Designing a minibinder for ferrous iron transport protein A

The target is ferrous iron transport protein A from Celerinatantimonas, or possibly one domain of it: MTNQATQTGAPQTIKQMQLGNQAVIIKINGTFQQIQRIQMLGLRKGGHIKVVHGPGRRGAVVQSGGARIALGKEIIEQIEVTPINVQEDQTR

The starting binder has 63 residues: MITFDNEDDFYDFIVEQLYKEDIPDFLYPLESVFSLVKESKKSRIYAYRDKNGNEFYFELKNQ

Predicted structure:
């Protein structure tokens, strides 16, 4: 065991994630109204997300808690995250 | 009604439809874009209503 499976990766945006990746939100950029809309959907600093579709030129779909949220191409550039590594031994 | 056998094709369709609305900063929970109309053990049926009031129905198989 050598890894901390935590939010310690380099900062990136949702656009830079790959399908199936999980991450923690560290910063939300945009206008006040955009930030408010993002936060009202449960996407806030410290929140966990998983990419369930995309990201692509048109956007992505992420899962946050029990909800799936469609994000446009501009939104996926505005949400900064740190990746979560979920590799684990299976000897539990 | 359009039927999808997997979530990837369904989500790709949703994202493409939202871009047809010319909203590059869209931010919608799927329930606000597509309404769940019927749920069964085999599939879920969703409805989408565009800006003109037209309704479309989509089936996503659970398997």
């Amino acid at each position: 065991m050598t890894n901390q499976a935590t939010q310690t990766g380099a900062p990136q945006t949702i656009k830079q994630m790959q399908l199936g990746n999980q991450a923690v939100i560290i910063k939300i950029n945009g206008t006040f109204q955009q930030i408010q809309r993002i936060q009202m959907l449960g996407l806030r600093k410290g929140g966990h997300i998983k990419v369930v579709h995309g990201p692509g030129r048109r956007g992505a779909v992420v899962q946050s808690g029990g909800a799936r949220i469609a994000l446009g191409k501009e939104i996926i550039e505005q949400i900064e995250v740190t990746p979560i590594n979920v590799q684990e031994d299976q000897t539990r | 009604m359009i039927t999808f056998d997997n979530e990837d094709d369904f989500y790709d369709f949703i994202v493409e439809q939202l871009y047809k609305e010319d909203i590059p900063d869209f931010l919608y929970p799927l329930e606000s874009v597509f309404s769940l109309v019927k749920e069964s053990k085999k599939s879920r049926i969703y409805a989408y209503r565009d800006k003109n009031g037209n309704e479309f129905y989509f089936e996503l198989k659970n398997q």

The target site includes helix residues Q34, R37, I38, L41 and K73 to I75, strand residues V52, H53, G59 to V61 and R68 to G72, and loop residues L19 and R58. Every structure and binding outcome here is computed, and nothing is measured. Each round mutates the current lead, beginning with the starting binder, which cannot be placed reliably on the target.

1. Does Y19H/D25L improve predicted binding? No, it declines. The binder trades a tyrosine in its first helix for histidine, and an acidic loop residue for greasy leucine. Neither version docks convincingly, so contacts cannot say why.

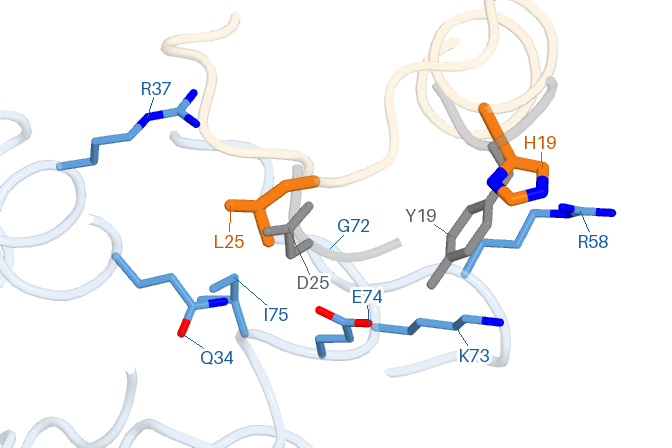
D25L and Y19H near target R37, R58, E74 and I75, with old side chains gray, new ones orange and target residues blue. Each close-up shows one of several predicted models, with close polar atoms joined by dashes; the description keeps to bonds found in a majority of the models.

2. Is E7I/F26R expected to keep, gain or lose binding? It is likely to lose. The helix gives up a negative charge, and the loop swaps an aromatic ring for a positive one. The placement stays uncertain, leaving the cause open.

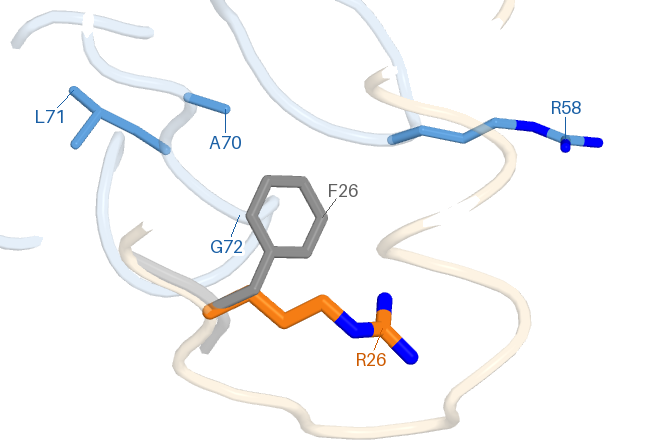
F26R near target R58, A70, L71 and G72.

3. Does E16D compromise predicted binding? No, it about matches the current lead. This helix side chain keeps its charge and shortens by one carbon, still without a settled interface. We leave it behind.

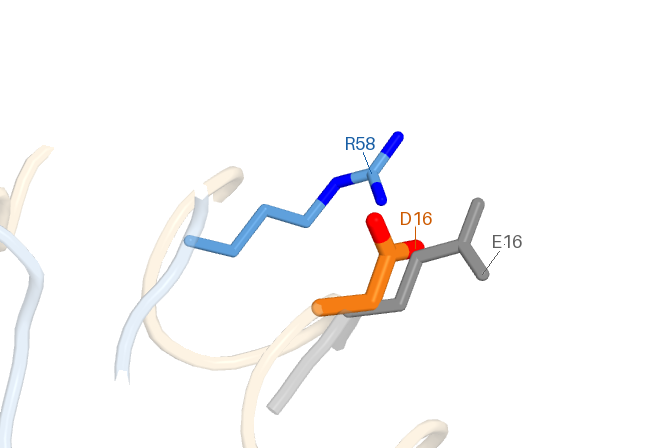
E16D near target R58.

4. Does Y19F improve predicted binding? No, it declines. Only the tyrosine's hydroxyl is removed, but with no dependable pose we cannot name a partner for it.

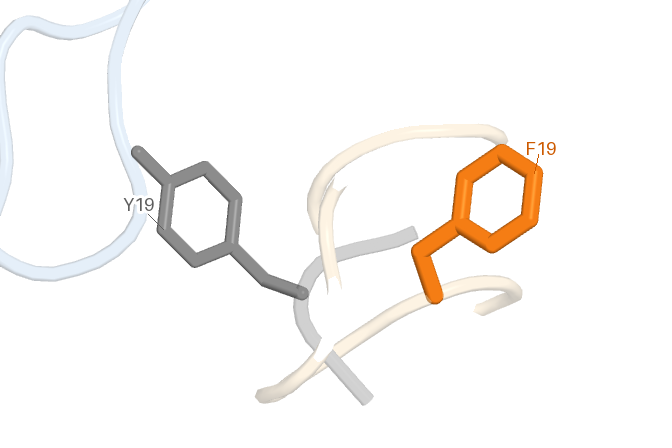
Y19F, with the old binder laid onto the new pose and no target residue close enough to draw.

5. Should Y11T/L27I keep, gain or lose binding? It is predicted to gain, and it becomes the current lead. A credible pose appears. In the helix, T11 rests on target V61 and hydrogen bonds to target R68. In the second strand, I27 nestles against target R37, I38 and I75 and makes a backbone hydrogen bond to R37. Isoleucine favors strands and suits such a greasy patch, though this round cannot separate the two mutations.

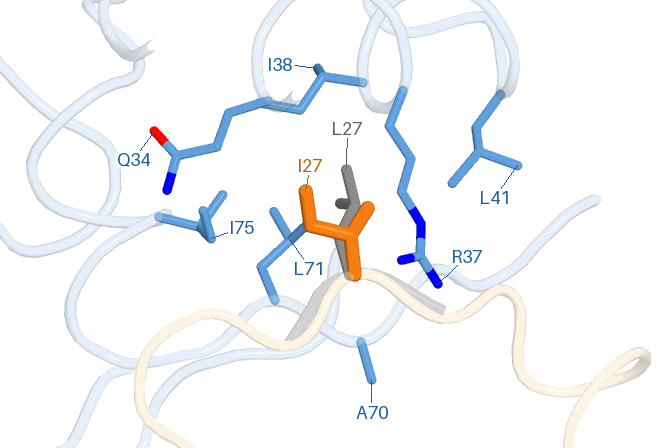
L27I among target R37, I38, L41 and I75.

6. Does D12M/Y19L/K20R compromise predicted binding? Yes, and the pose becomes uncertain again. In the current lead, D12 hydrogen bonds to target H53, while Y19 lies against target H53, R58 and G59 and hydrogen bonds to the G59 backbone. K20 has no lasting partner. Methionine and leucine lack the polar groups for those bonds, a plausible reason for the loss.

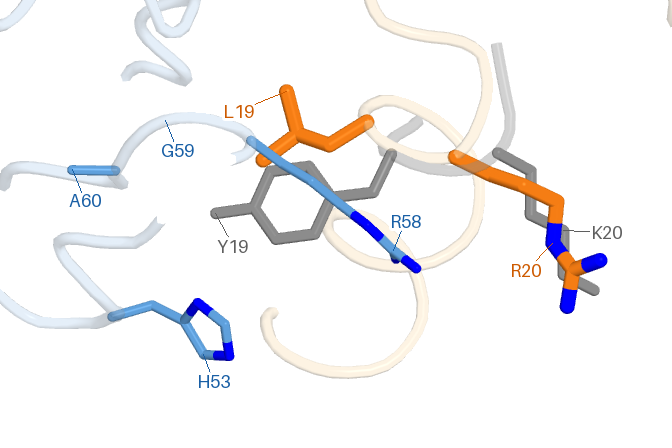
Y19L and K20R near target H53, R58, G59 and A60.

7. Does E16D/D25G/F58L improve predicted binding? Yes, and all three are carried forward. Where E16 had no regular contact, D16 forms a salt bridge with target R58. Binder D25 lay on target I75 but close to the like charge of E74; glycine only grazes them and presumably relieves the repulsion. Binder position 58 stays off the interface. Elsewhere, binder V15 meets target R58, T11 shifts from target V61 to H53, and target R68 exchanges binder E7 and D8 for E31. So E16D, neutral before there was a pose, now has a partner, though the credit cannot be divided.

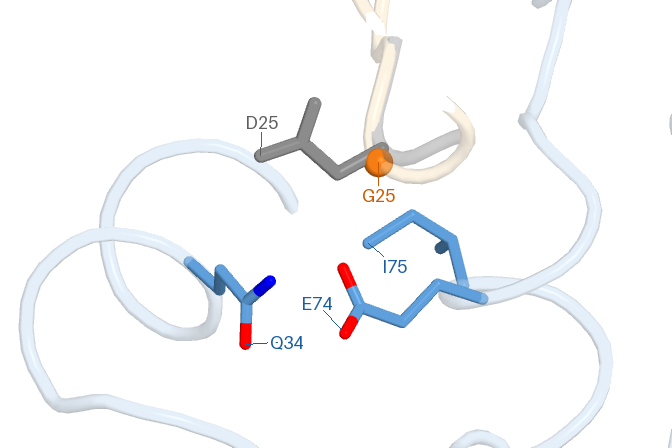
D25G beside target Q34, E74 and I75.

8. Is P24I/Y28D/P29N expected to keep, gain or lose binding? It is likely to lose heavily, and no reliable pose survives. In the current lead, P24 pairs its backbone with target K73 and E74, Y28 does so with target A70, and P29 leans on target L41. Backbone bonds depend on chain shape, so removing two rigid prolines and putting aspartate in a strand may undo the geometry they need.

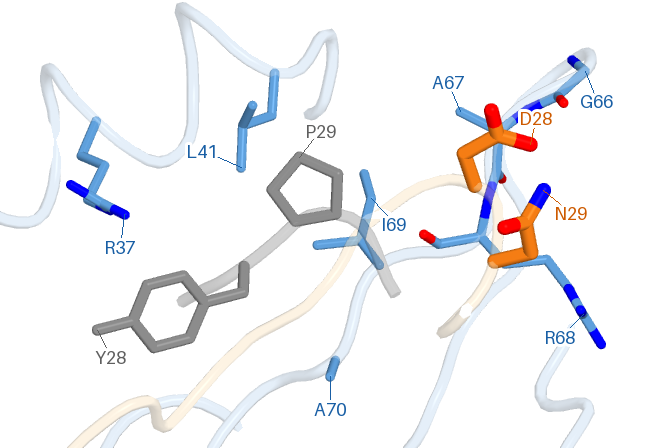
Y28D and P29N near target R37, L41 and A70, with the variant laid onto the earlier design's pose.

9. Does R44K compromise predicted binding? Yes, it does. This position in the binder's fourth strand keeps its charge and makes no lasting target contact either way. Elsewhere, binder V15 moves from target R58 to H53, while binder T11 and D12 gain hydrogen bonds to target R68 and H53, respectively. These shifts do not explain the decline.

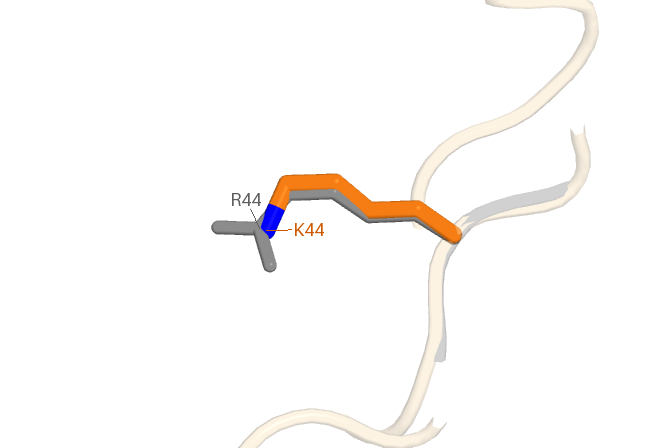
R44K, with the old binder laid onto the new pose and no target residue close enough to draw.

10. Does I2K/T11Y/F34Y improve predicted binding? Yes, greatly, and this is our new lead. T11 touched only target H53, whereas the restored tyrosine spans H53 and V61 and hydrogen bonds to target R68. Binder D8 and D12 gain hydrogen bonds to H53, and V15 reaches target G59, although binder E31 loses its salt bridge. Binder positions 2 and 34 stay off the interface, so Y11 is the likeliest contributor. That also suggests, without proving it, that L27I drove round 5.

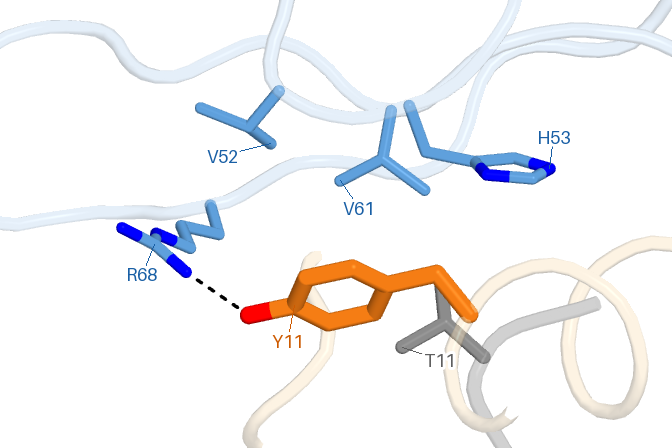
T11Y among target V52, H53, V61 and R68.

11. Should V15D/Y28M/P29L keep, gain or lose binding? It is predicted to lose badly, with no trustworthy pose left. V15 sat against target R58 and G59, where aspartate could be costly to bury. The backbone bond from Y28 to target A70 and the contact of P29 with target L41 are also at stake. Both rounds that replace this pair fare very poorly, though each changes a third residue too.

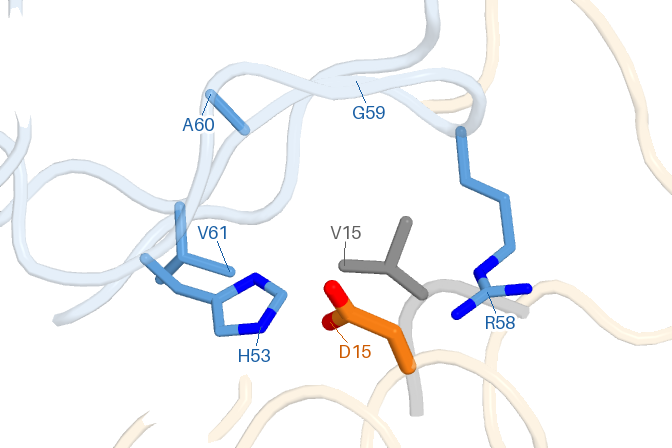
V15D near target H53, R58, G59 and V61.

12. Does D8E/D16F/P24R compromise predicted binding? Yes, it does. D8 hydrogen bonded to target H53, which the longer E8 scarcely reaches, and binder D12 loses its bond there too. F16 still lies on target R58 but cannot form a salt bridge. R24 keeps the backbone bonds and adds a salt bridge to target E74, while packing on target K73 is lost. The new charge pair apparently cannot repay these losses.

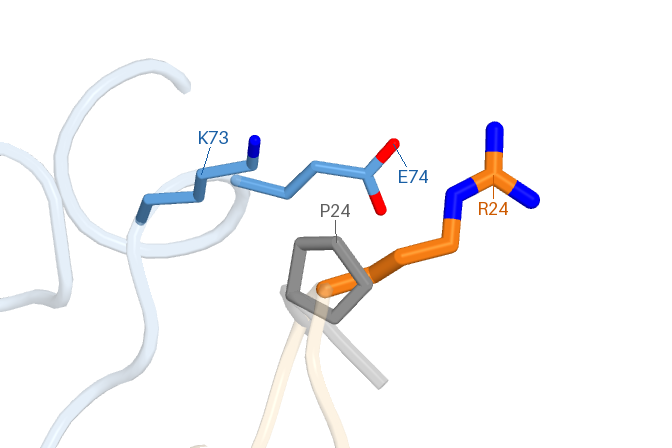
P24R beside target K73 and E74.

13. Does I23G improve predicted binding? Yes, and we keep it. Neither residue holds a contact with the target, so the interface offers no direct explanation. Glycine may let the loop settle more easily just ahead of P24.

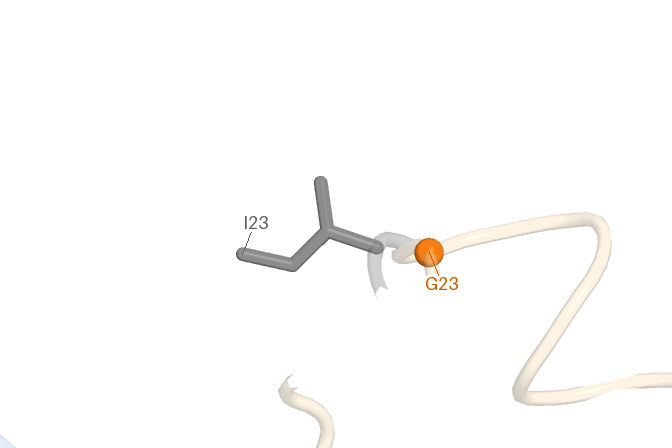
I23G, with no target residue close enough to draw.

14. Is Q17K expected to keep, gain or lose binding? It is likely to keep it. This helix position gains a positive charge but has no regular target partner before or after. The current lead stands.

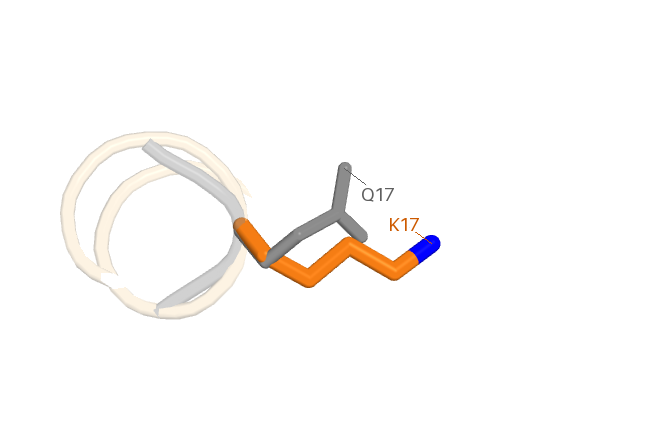
Q17K, with no target residue close enough to draw.

15. Does D8S/L18M/G25R compromise predicted binding? Yes, it does. M18 rests on target A70, which leucine only brushed, and R25 forms a salt bridge with target E74, which glycine hardly met. But S8 gives up the hydrogen bonds from D8 to target H53. As in round 12, gaining E74 while loosening H53 looks like a poor trade.

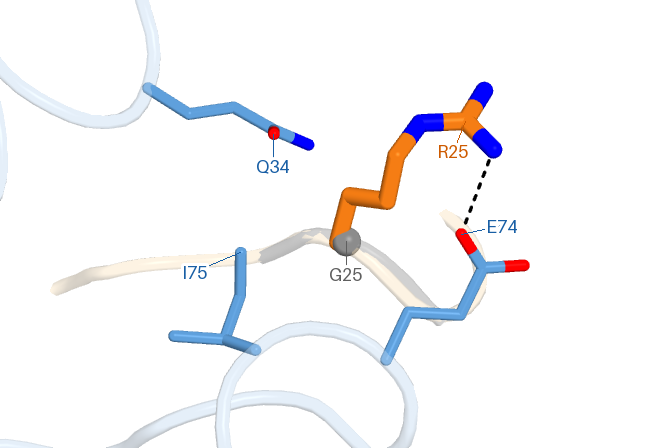
G25R near target Q34, E74 and I75.

16. Does Q17K/R44K/F56K improve predicted binding? Yes, and all three are kept. None of these helix and strand positions contacts the target steadily before or after, but binder L30 now packs against target V61. Alone, Q17K was neutral and R44K hurt an earlier lead, so F56K or the combination may act indirectly through the binder's fold.

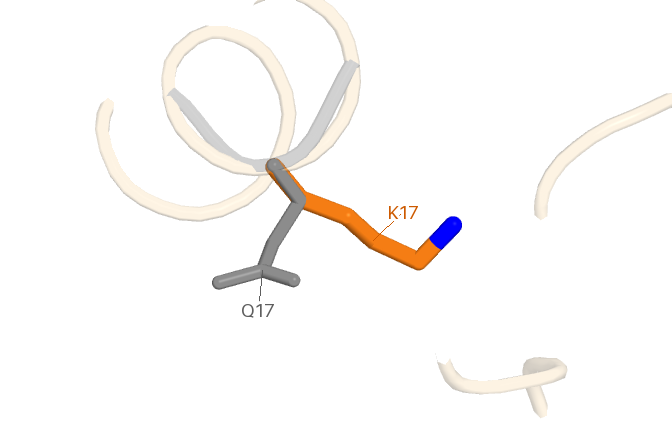
Q17K, with no target residue close enough to draw.

The best design comes from round 16, with a confidently modelled interface and far better predicted binding than the start: MKTFDNEDDFYDFIVDKLYKEDGPGFIYPLESVYSLVKESKKSKIYAYRDKNGNEKYLELKNQ

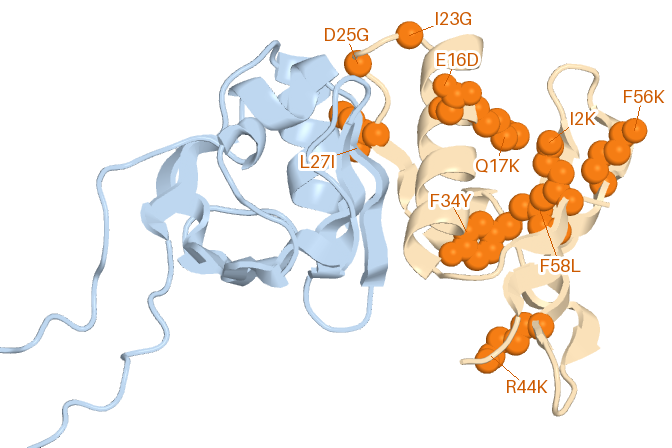
The whole final complex, with the target pale blue, the binder pale orange and side chains that differ from the start as orange spheres.

So what does this target want? The predictions favor a helix that answers its basic and polar residues with acids: binder E7 for target R68, D8 and D12 at target H53, and D16 for target R58. They favor tyrosine at binder position 11, covering target H53 and V61 and bonding to R68, with compact, nonpolar V15 over target R58 and G59, and Y19 against R58.

They also favor an extended segment in which binder P24, F26, Y28 and L30 pair their backbones with target K73 and E74, G72, A70 and R68, respectively. Nonpolar side chains support it: F26 on target A70 to G72, I27 on R37, I38 and I75, P29 on L41, and L30 on V61 and R68. Glycine suits binder loop positions 23 and 25.

The predictions discourage an acid next to target E74, replacing binder Y28 and P29, and sacrificing the bonds to target H53 for a salt bridge elsewhere. Most of these lessons come from mutations made together, so they remain inferences about any single position.